Researcher: The surface this nanobody covers is a patch of strands and loops on a cupin domain-containing protein from Alphaproteobacteria, mixing charged and hydrophobic side chains.

The target is: MVVASRSGAKLNMNIAALKEKLAADGFREIDVLEWEADRFNETHSHPYTARAYILSGTLTVDCGTEATTCGKGDEFTLEPNIPHTERAGPEGVKFVFGIKR

The starting nanobody is: QVQLVESGGGLVQAGGSLRLSCAASRRNIKRYAIAWFRQAPGKEREFVAKIEWIPGITTYGDSVKGRFTISRDNAEYLVYLQMDSLKPEDTAVYYCAALRSLYQSTDESDFEYWGQGTQVTVSS

Folding the sequences together gives this model.
């Protein structure tokens, strides 16, 4: 089972460049989202690969066996059909995301 | 601006089923949660159900849990409310509403955009 993963490298935070990178990697439905502080999404799954680039704040994704916290400049990828929770940090989270079906 | 148009209301016998639809404008819909509220005569507007477009999480009011199902059509930008095991107390005007995904709320005062409503009448 592949859990959420985090790139170790700092990324260029230009939104247009991040959208182009997602599209080049085969992701679709690309947009920018923002969630309020401490937002908690209960356990769910989805039938697509999700990838996000964190623009500000933090996002913690918990797949049951471990949790990964991503902050500004981090990449997050979640494989399809993995049950998980999501929690925005105390300052919320803003991110560029895409999905690959 | 998000435009919302409800349809599918009507008269149905108790124990029956009805499906409501909410057509939402396609621009920026992924940045919104879509919800159904209802208002019976002389009562306050009541939260019924909500779906987050991303990540697809649903929330239900206690009075409809287990009987109503909210869902969406990815290709048509439609949100549905399937209402099963209908009761006379479900009689109300049903409203579709939108809340930016920034916020997580079921309080009607937090919803930015509203449809004009569709009447559901459940006869005994």
């Amino acid at each position: 089972m592949v859990v959420a993963s985090r790139s170790g490298a700092k990324l260029n935070m230009n939104i247009a460049a991040l959208k182009e990178k997602l599209a080049a990697d085969g992701f679709r439905e690309i947009d920018v989202l923002e969630w309020e502080a401490d937002r908690f999404n209960e356990t769910h799954s989805h039938p697509y690969t999700a990838r996000a680039y964190i623009l500000s704040g933090t996002l913690t994704v918990d797949c049951g066996t471990e949790a990964t916290t991503c902050g500004k400049g981090d990449e997050f990828t979640l494989e399809p059909n993995i049950p998980h929770t999501e929690r925005a940090g105390p300052e919320g989270v803003k991110f560029v995301f895409g999905i690959k079906r | 601006q998000v435009q919302l148009v409800e349809s599918g209301g009507g008269l149905v016998q108790a124990g029956g089923s009805l499906r409501l639809s909410c057509a939402a404008s396609r621009r920026n819909i992924k940045r919104y949660a879509i919800a159904w509220f209802r208002q019976a005569p002389g009562k306050e507007r009541e939260f019924v159900a909500k779906i987050e477009w991303i990540p697809g999480i649903t929330t239900y009011g206690d009075s409809v849990k287990g009987r109503f199902t909210i869902s969406r059509d990815n290709a048509e930008y439609l949100v549905y409310l399937q209402m099963d095991s209908l009761k006379p107390e479900d009689t109300a005007v049903y409203y579709c509403a939108a809340l930016r995904s920034l916020y997580q709320s079921t309080d009607e005062s937090d919803f930015e955009y509203w449809g004009q409503g569709t009447q559901v009448t459940v006869s005994s």

Modeller: All structures and binding effects here are computed, not measured. Numbering is sequential along each chain, without an antibody scheme. Replacements are always in the binder, and each candidate is compared with the parent, the best design so far.

Researcher: What does I57D do in CDR2?

Modeller: It is predicted to destabilize the complex. I57 rests against the target's N41 and H44, packing that a charged aspartate probably cannot replace, though the candidate has no reliable pose.

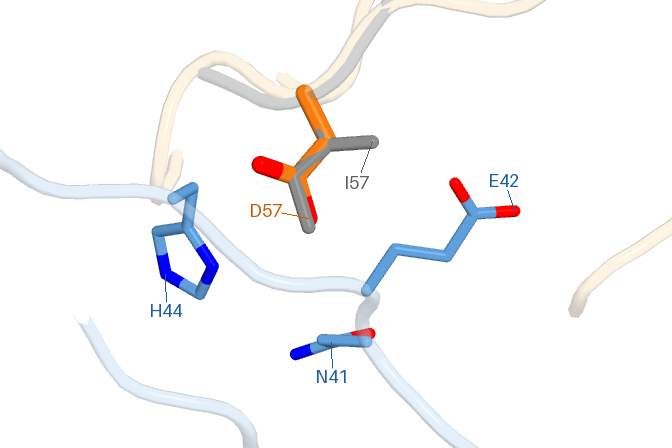
I57D near the target's N41, E42 and H44, with the old side chain gray, the new one orange and target residues blue. Throughout, dashed lines are the polar contacts of just the one model drawn; the description keeps to bonds found in a majority of the models.

Researcher: And E52S+S101N+L102M, across CDR2 and CDR3?

Modeller: Predicted affinity falls. In the parent, E52 forms a salt bridge with the target's R39, S101 hydrogen-bonds to it through the backbone, and L102 lies along the target's E34 to E36. Serine cannot keep the bridge, but the pose is uncertain and no single cause stands out.

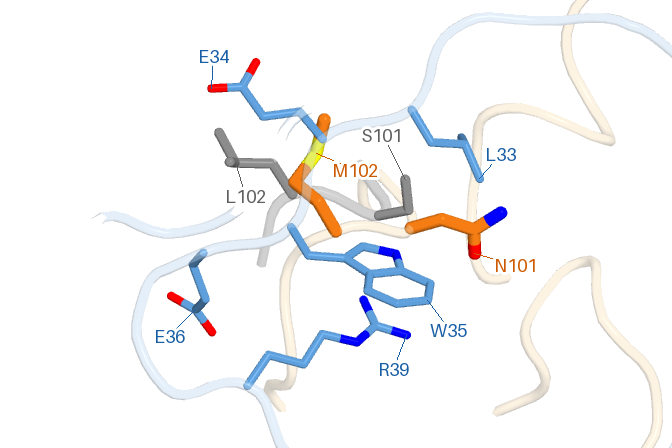
L102M and S101N beside target residues L33 to E36 and R39.

Researcher: What about K30L+P55L+T106V, one in each CDR?

Modeller: Predicted affinity falls, with no dependable pose. Leucine cannot reproduce K30's salt bridge to the target's E29 and may disturb P55's fit against the target's W35 and H44. T106 has no lasting contact to lose.

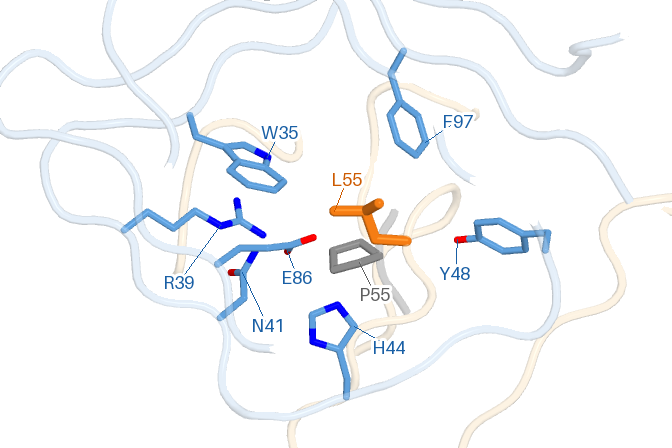
P55L near the target's W35, N41 and H44.

Researcher: How does G56D+L102R+Y103K fare?

Modeller: It is predicted to stabilize the complex and becomes the parent. R102 gains a salt bridge to the target's E34 while keeping a backbone hydrogen bond with E36. K103 packs against E36, which tyrosine only grazed, and D56 brushes the target's loop around H46. Positive side chains plausibly suit this acidic stretch, though the credit is shared.

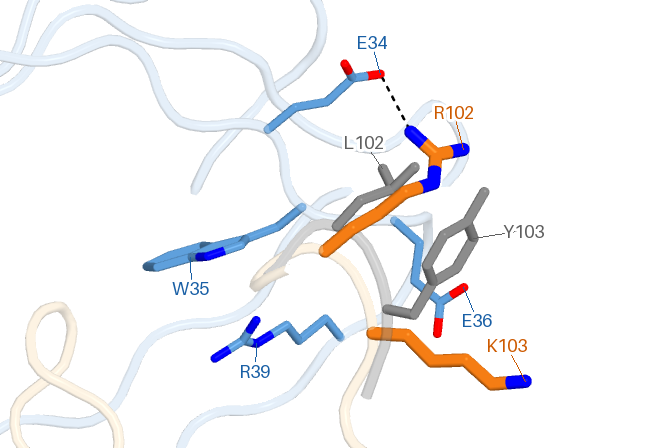
L102R and Y103K beside the target's E34, W35, E36 and R39.

Researcher: What happens with P55K+I57T+S101R?

Modeller: The combination is predicted to destabilize the complex. P55 and I57 both lean on the target's N41 and H44, and the backbone of S101 bonds to its W35. More polar replacements may spoil that packing, but their placement is unresolved.

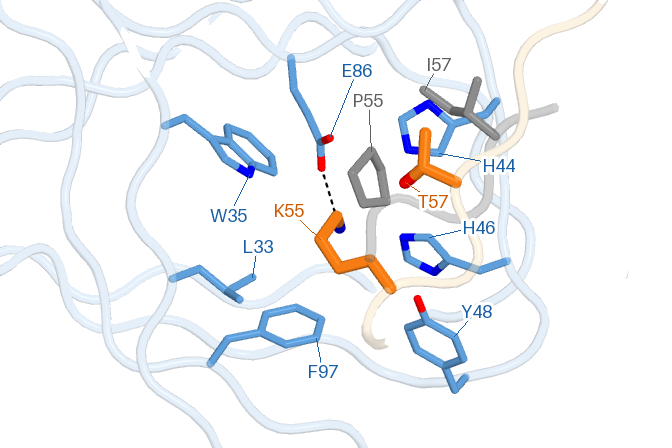
P55K and I57T near the target's W35, H44 and H46.

Researcher: And D56G+S101D+K103D?

Modeller: Predicted affinity falls sharply. D56's light contacts are given up, and two aspartates enter CDR3, one replacing the lysine against the target's E36. Charge repulsion is a reasonable guess, without a trustworthy pose to confirm it.

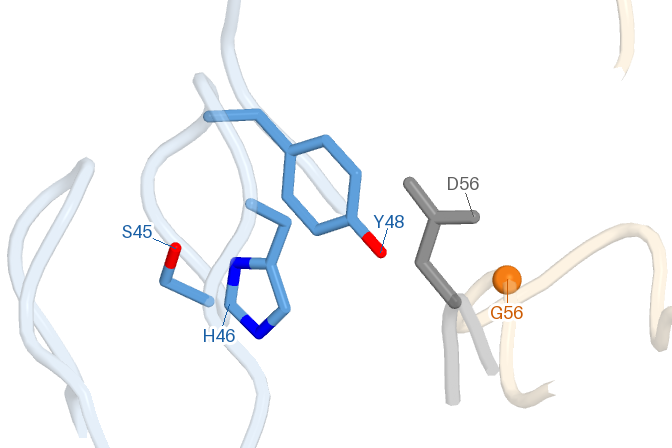
D56G beside the target's S45, H46 and Y48.

Researcher: What does P55R do alone?

Modeller: Predicted affinity falls, and no clear pose emerges. Proline's compact ring sits against the target's W35, N41 and H44, where a long, flexible arginine may need a different arrangement.

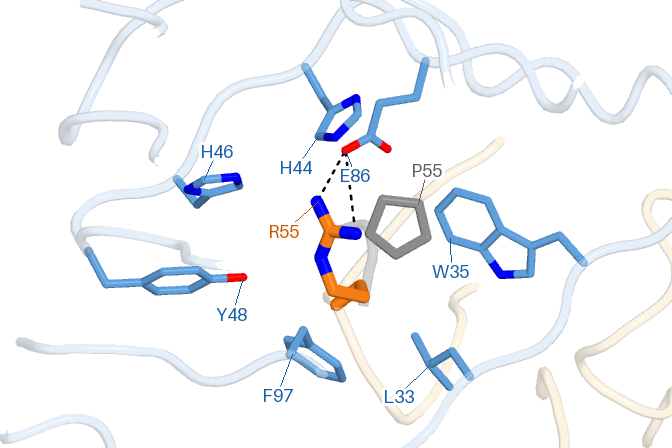
P55R near the target's W35, H44 and E86.

Researcher: What about Q104H in CDR3?

Modeller: It is predicted to stabilize the complex greatly, and is carried forward. Like glutamine, histidine packs against the target's R39, but its hydrogen bond goes to E42 instead of N41. The binder's D56 also gains one to the target's Y48. The ring seems well suited to lying against arginine while reaching a carboxylate.

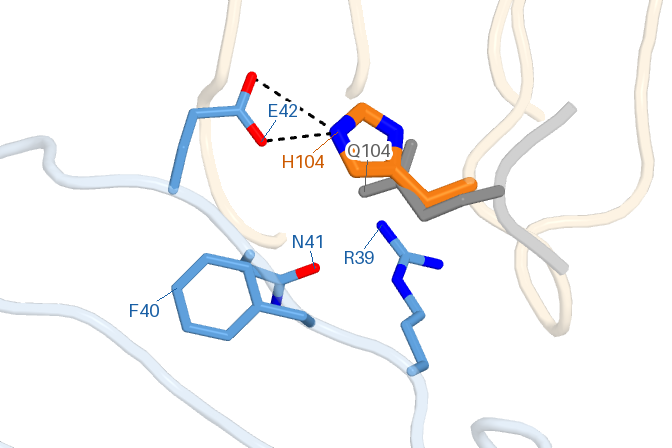
Q104H beside target residues R39 to E42.

Researcher: How does P55R fare on this parent?

Modeller: Predicted affinity falls steeply. Arginine leaves proline's contacts to pack against the target's L33 and F97 and pair with its E86. The pose shifts, breaking the binder's K30, D56 and H104 links to the target's E29, Y48 and E42. Those losses apparently outweigh the new bridge.

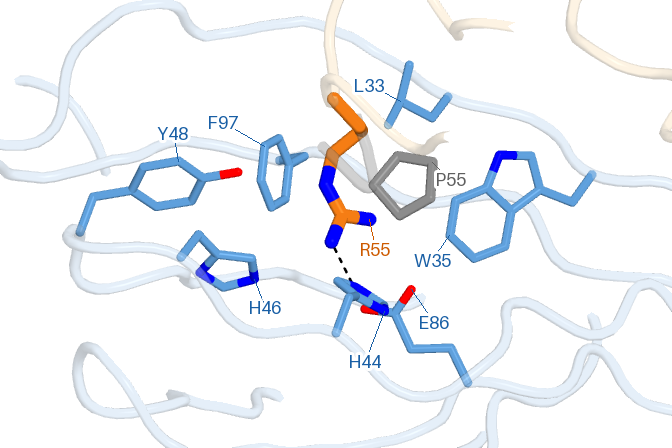
P55R near the target's L33, E86 and F97.

Researcher: And P55R+S101I+S105T?

Modeller: This is predicted to destabilize the complex severely. R55 reaches the target's E86 but approaches its positive R39. I101 packs on the target's L33 and loses serine's backbone bond to W35, while position 105 stays out of contact. Despite new salt bridges elsewhere, K30 and D56 lose their earlier partners.

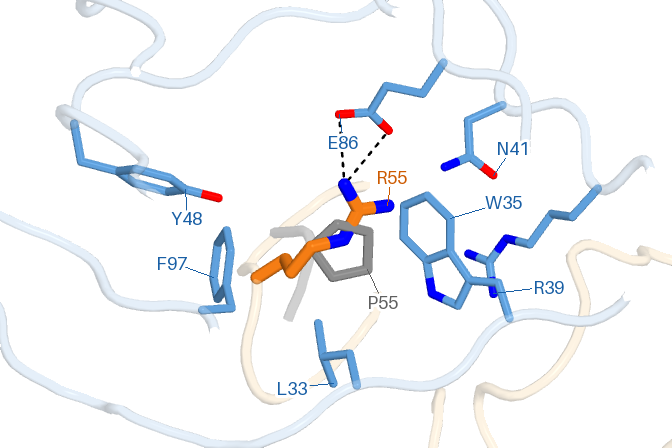
P55R near the target's W35, R39, Y48 and E86.

Researcher: What about E52H+I54P+T59S, all in CDR2?

Modeller: Predicted affinity falls a long way, and the pose is undetermined. Histidine removes the charge pairing with the target's R39, and proline replaces the isoleucine against its L33 and F97. Either could matter more than T59's faint contact with the target's E42.

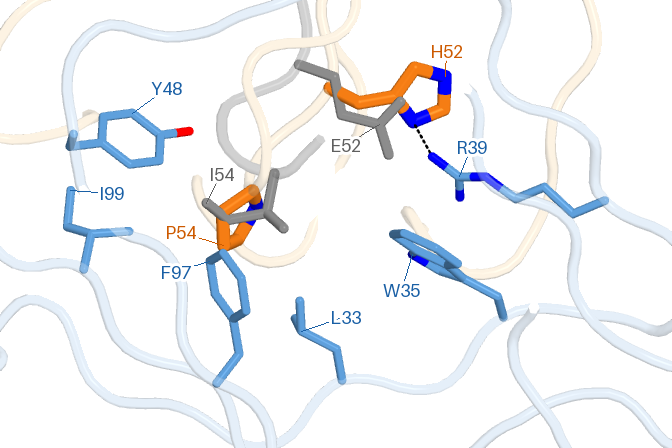
I54P and E52H near the target's L33, R39 and F97.

Researcher: What does K30R+T59N do?

Modeller: Predicted affinity rises, making this the parent. N59 turns that faint contact into a hydrogen bond with the target's E42, while R30 packs against the target's E29 without lysine's salt bridge. The amide's new bond may explain the gain, but neither replacement appears alone.

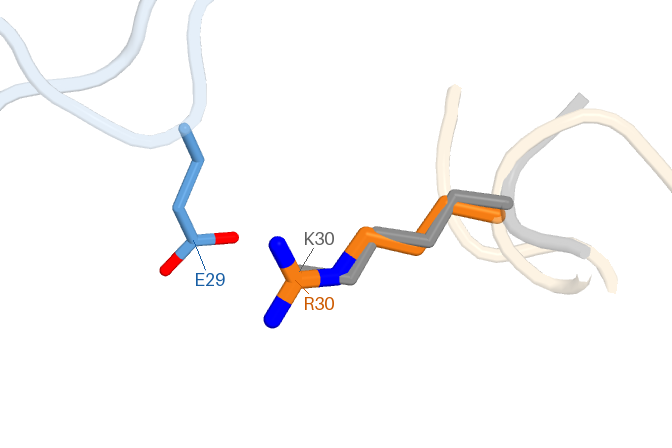
K30R beside the target's E29.

Researcher: And R31Q+D56A+S101F?

Modeller: Predicted affinity falls heavily, with no convincing pose. Glutamine cannot form R31's salt bridge to the target's D31, and alanine cannot make D56's hydrogen bond to the target's Y48. Phenylalanine also adds bulk where the binder's backbone meets the target's R39.

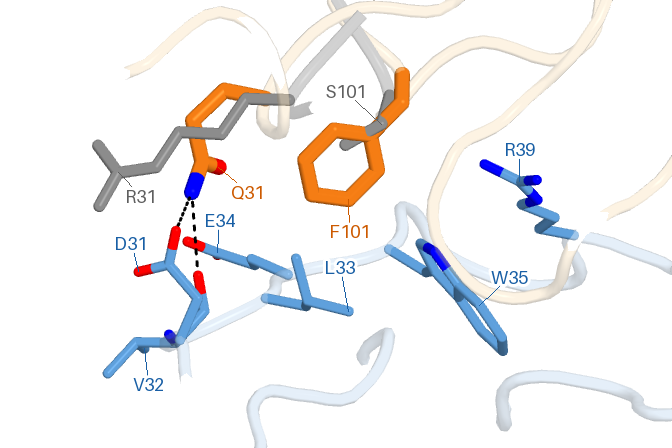
S101F and R31Q beside target residues D31 to W35 and R39.

Researcher: How about R31K+P55R?

Modeller: The pair is predicted to destabilize the complex strongly. K31 keeps the bridge to the target's D31 and bonds to the backbone of V32. R55 again moves to the target's L33, F97 and E86, while D56 and N59 lose their hydrogen bonds to its Y48 and E42. The disruption seems centred on CDR2.

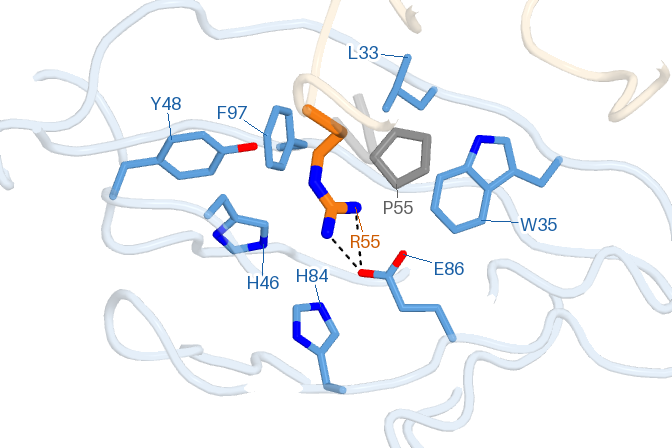
P55R near the target's L33, Y48, E86 and F97.

Researcher: And R31K+S101G+R102V?

Modeller: Predicted affinity is essentially unchanged, so the parent stays. K31 preserves the salt bridge, and G101 makes backbone bonds to the target's W35 and R39. V102 loses the bridge to the target's E34 but retains the backbone bond to E36. That bridge may be dispensable, or offset by the other changes.

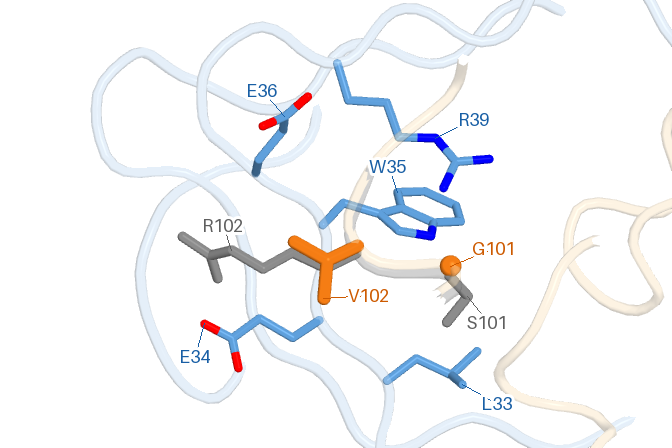
R102V and S101G beside target residues L33 to E36 and R39.

Researcher: What about P55R alone on the present parent?

Modeller: Predicted affinity falls sharply. Proline packs against the target's W35, N41 and H44, with a backbone bond to H44, and arginine finds no well-defined alternative.

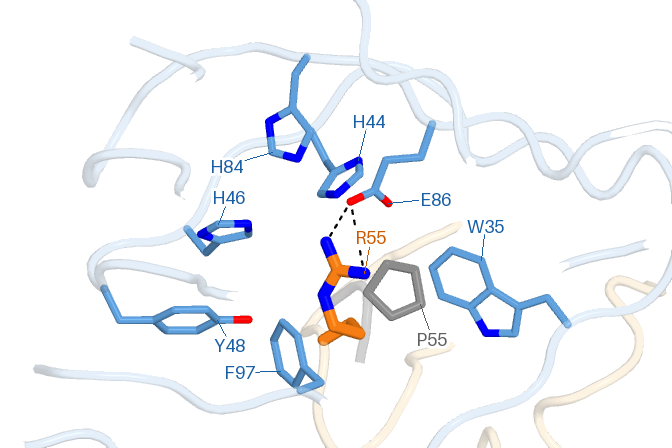
P55R near the target's W35, H44 and E86.

Researcher: And R31L in CDR1?

Modeller: It is predicted to destabilize the complex greatly. Leucine touches the target's D31 and L33 but cannot pair charges. Although the binder's R30 takes over the bridge, I57 and H104 lose contact with the target's E42. Since lysine is tolerated in one combination, positive charge at binder position 31 probably matters.

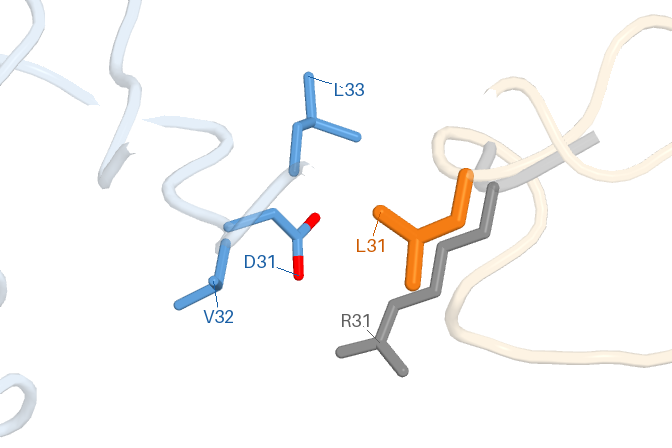
R31L beside the target's D31, V32 and L33.

Researcher: What does P55R+R100N+S101I do?

Modeller: Predicted affinity rises, and these replacements are kept. R55 trades proline's contacts for packing on the target's L33, W35 and F97, a backbone bond to Y48 and a salt bridge to E86, despite nearby R39. The binder's D56 switches from the target's Y48 to its R101, and R30 from E29 to D31. I101 keeps the backbone bond to the target's R39.

Position 100 has no stable contact either way. Removing its charge might help accommodate R55, but the earlier candidate with P55R and S101I also differs at positions 30, 59 and 105, so the contacts leave the reversal unexplained.

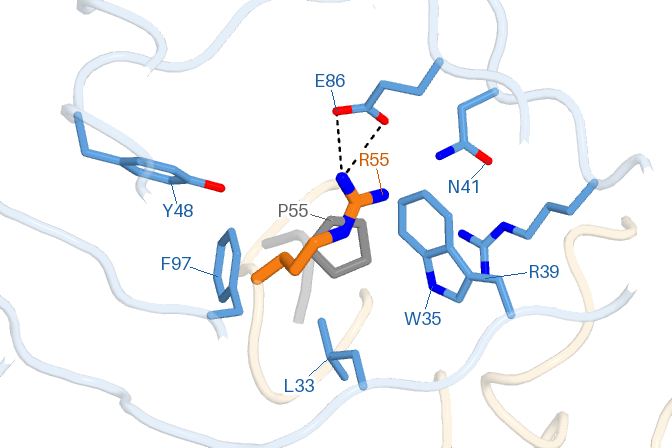
P55R near the target's L33, W35, R39, E86 and F97.

Researcher: Which design is best overall, and what does this target want?

Modeller: That last candidate, with a confidently modelled interface and predicted affinity far above the start. It carries K30R+P55R+G56D+T59N+R100N+S101I+L102R+Y103K+Q104H.

Its sequence is: QVQLVESGGGLVQAGGSLRLSCAASRRNIRRYAIAWFRQAPGKEREFVAKIEWIRDITNYGDSVKGRFTISRDNAEYLVYLQMDSLKPEDTAVYYCAALNIRKHSTDESDFEYWGQGTQVTVSS

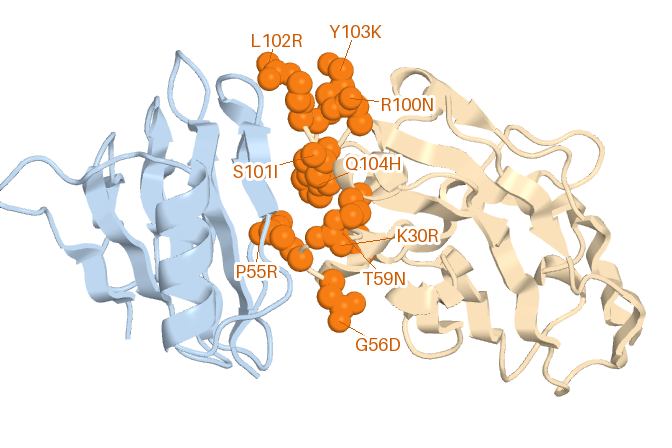
The final complex, with the target pale blue, the binder pale orange and side chains that differ from the start as orange spheres.

Modeller: The predictions favor a positive CDR1 residue facing the target's D31, and basic residues at binder positions 102 and 103 along its E34 and E36, with backbone bonds preserved. They favor acidic E52 and D56 opposite the target's R39 and R101, and hydrophobic I54 and I57 against its L33/F97 patch and H44, respectively. The clearest single gain is histidine at binder position 104, between the target's R39 and E42.

They disfavor aspartate at binder position 57, leucine at 31, and combinations that put acids at 101 and 103 or remove E52 and I54. Arginine at 55 can reach the target's E86, but is favored only alongside N100 and I101; introduced alone, it lowers predicted affinity every time.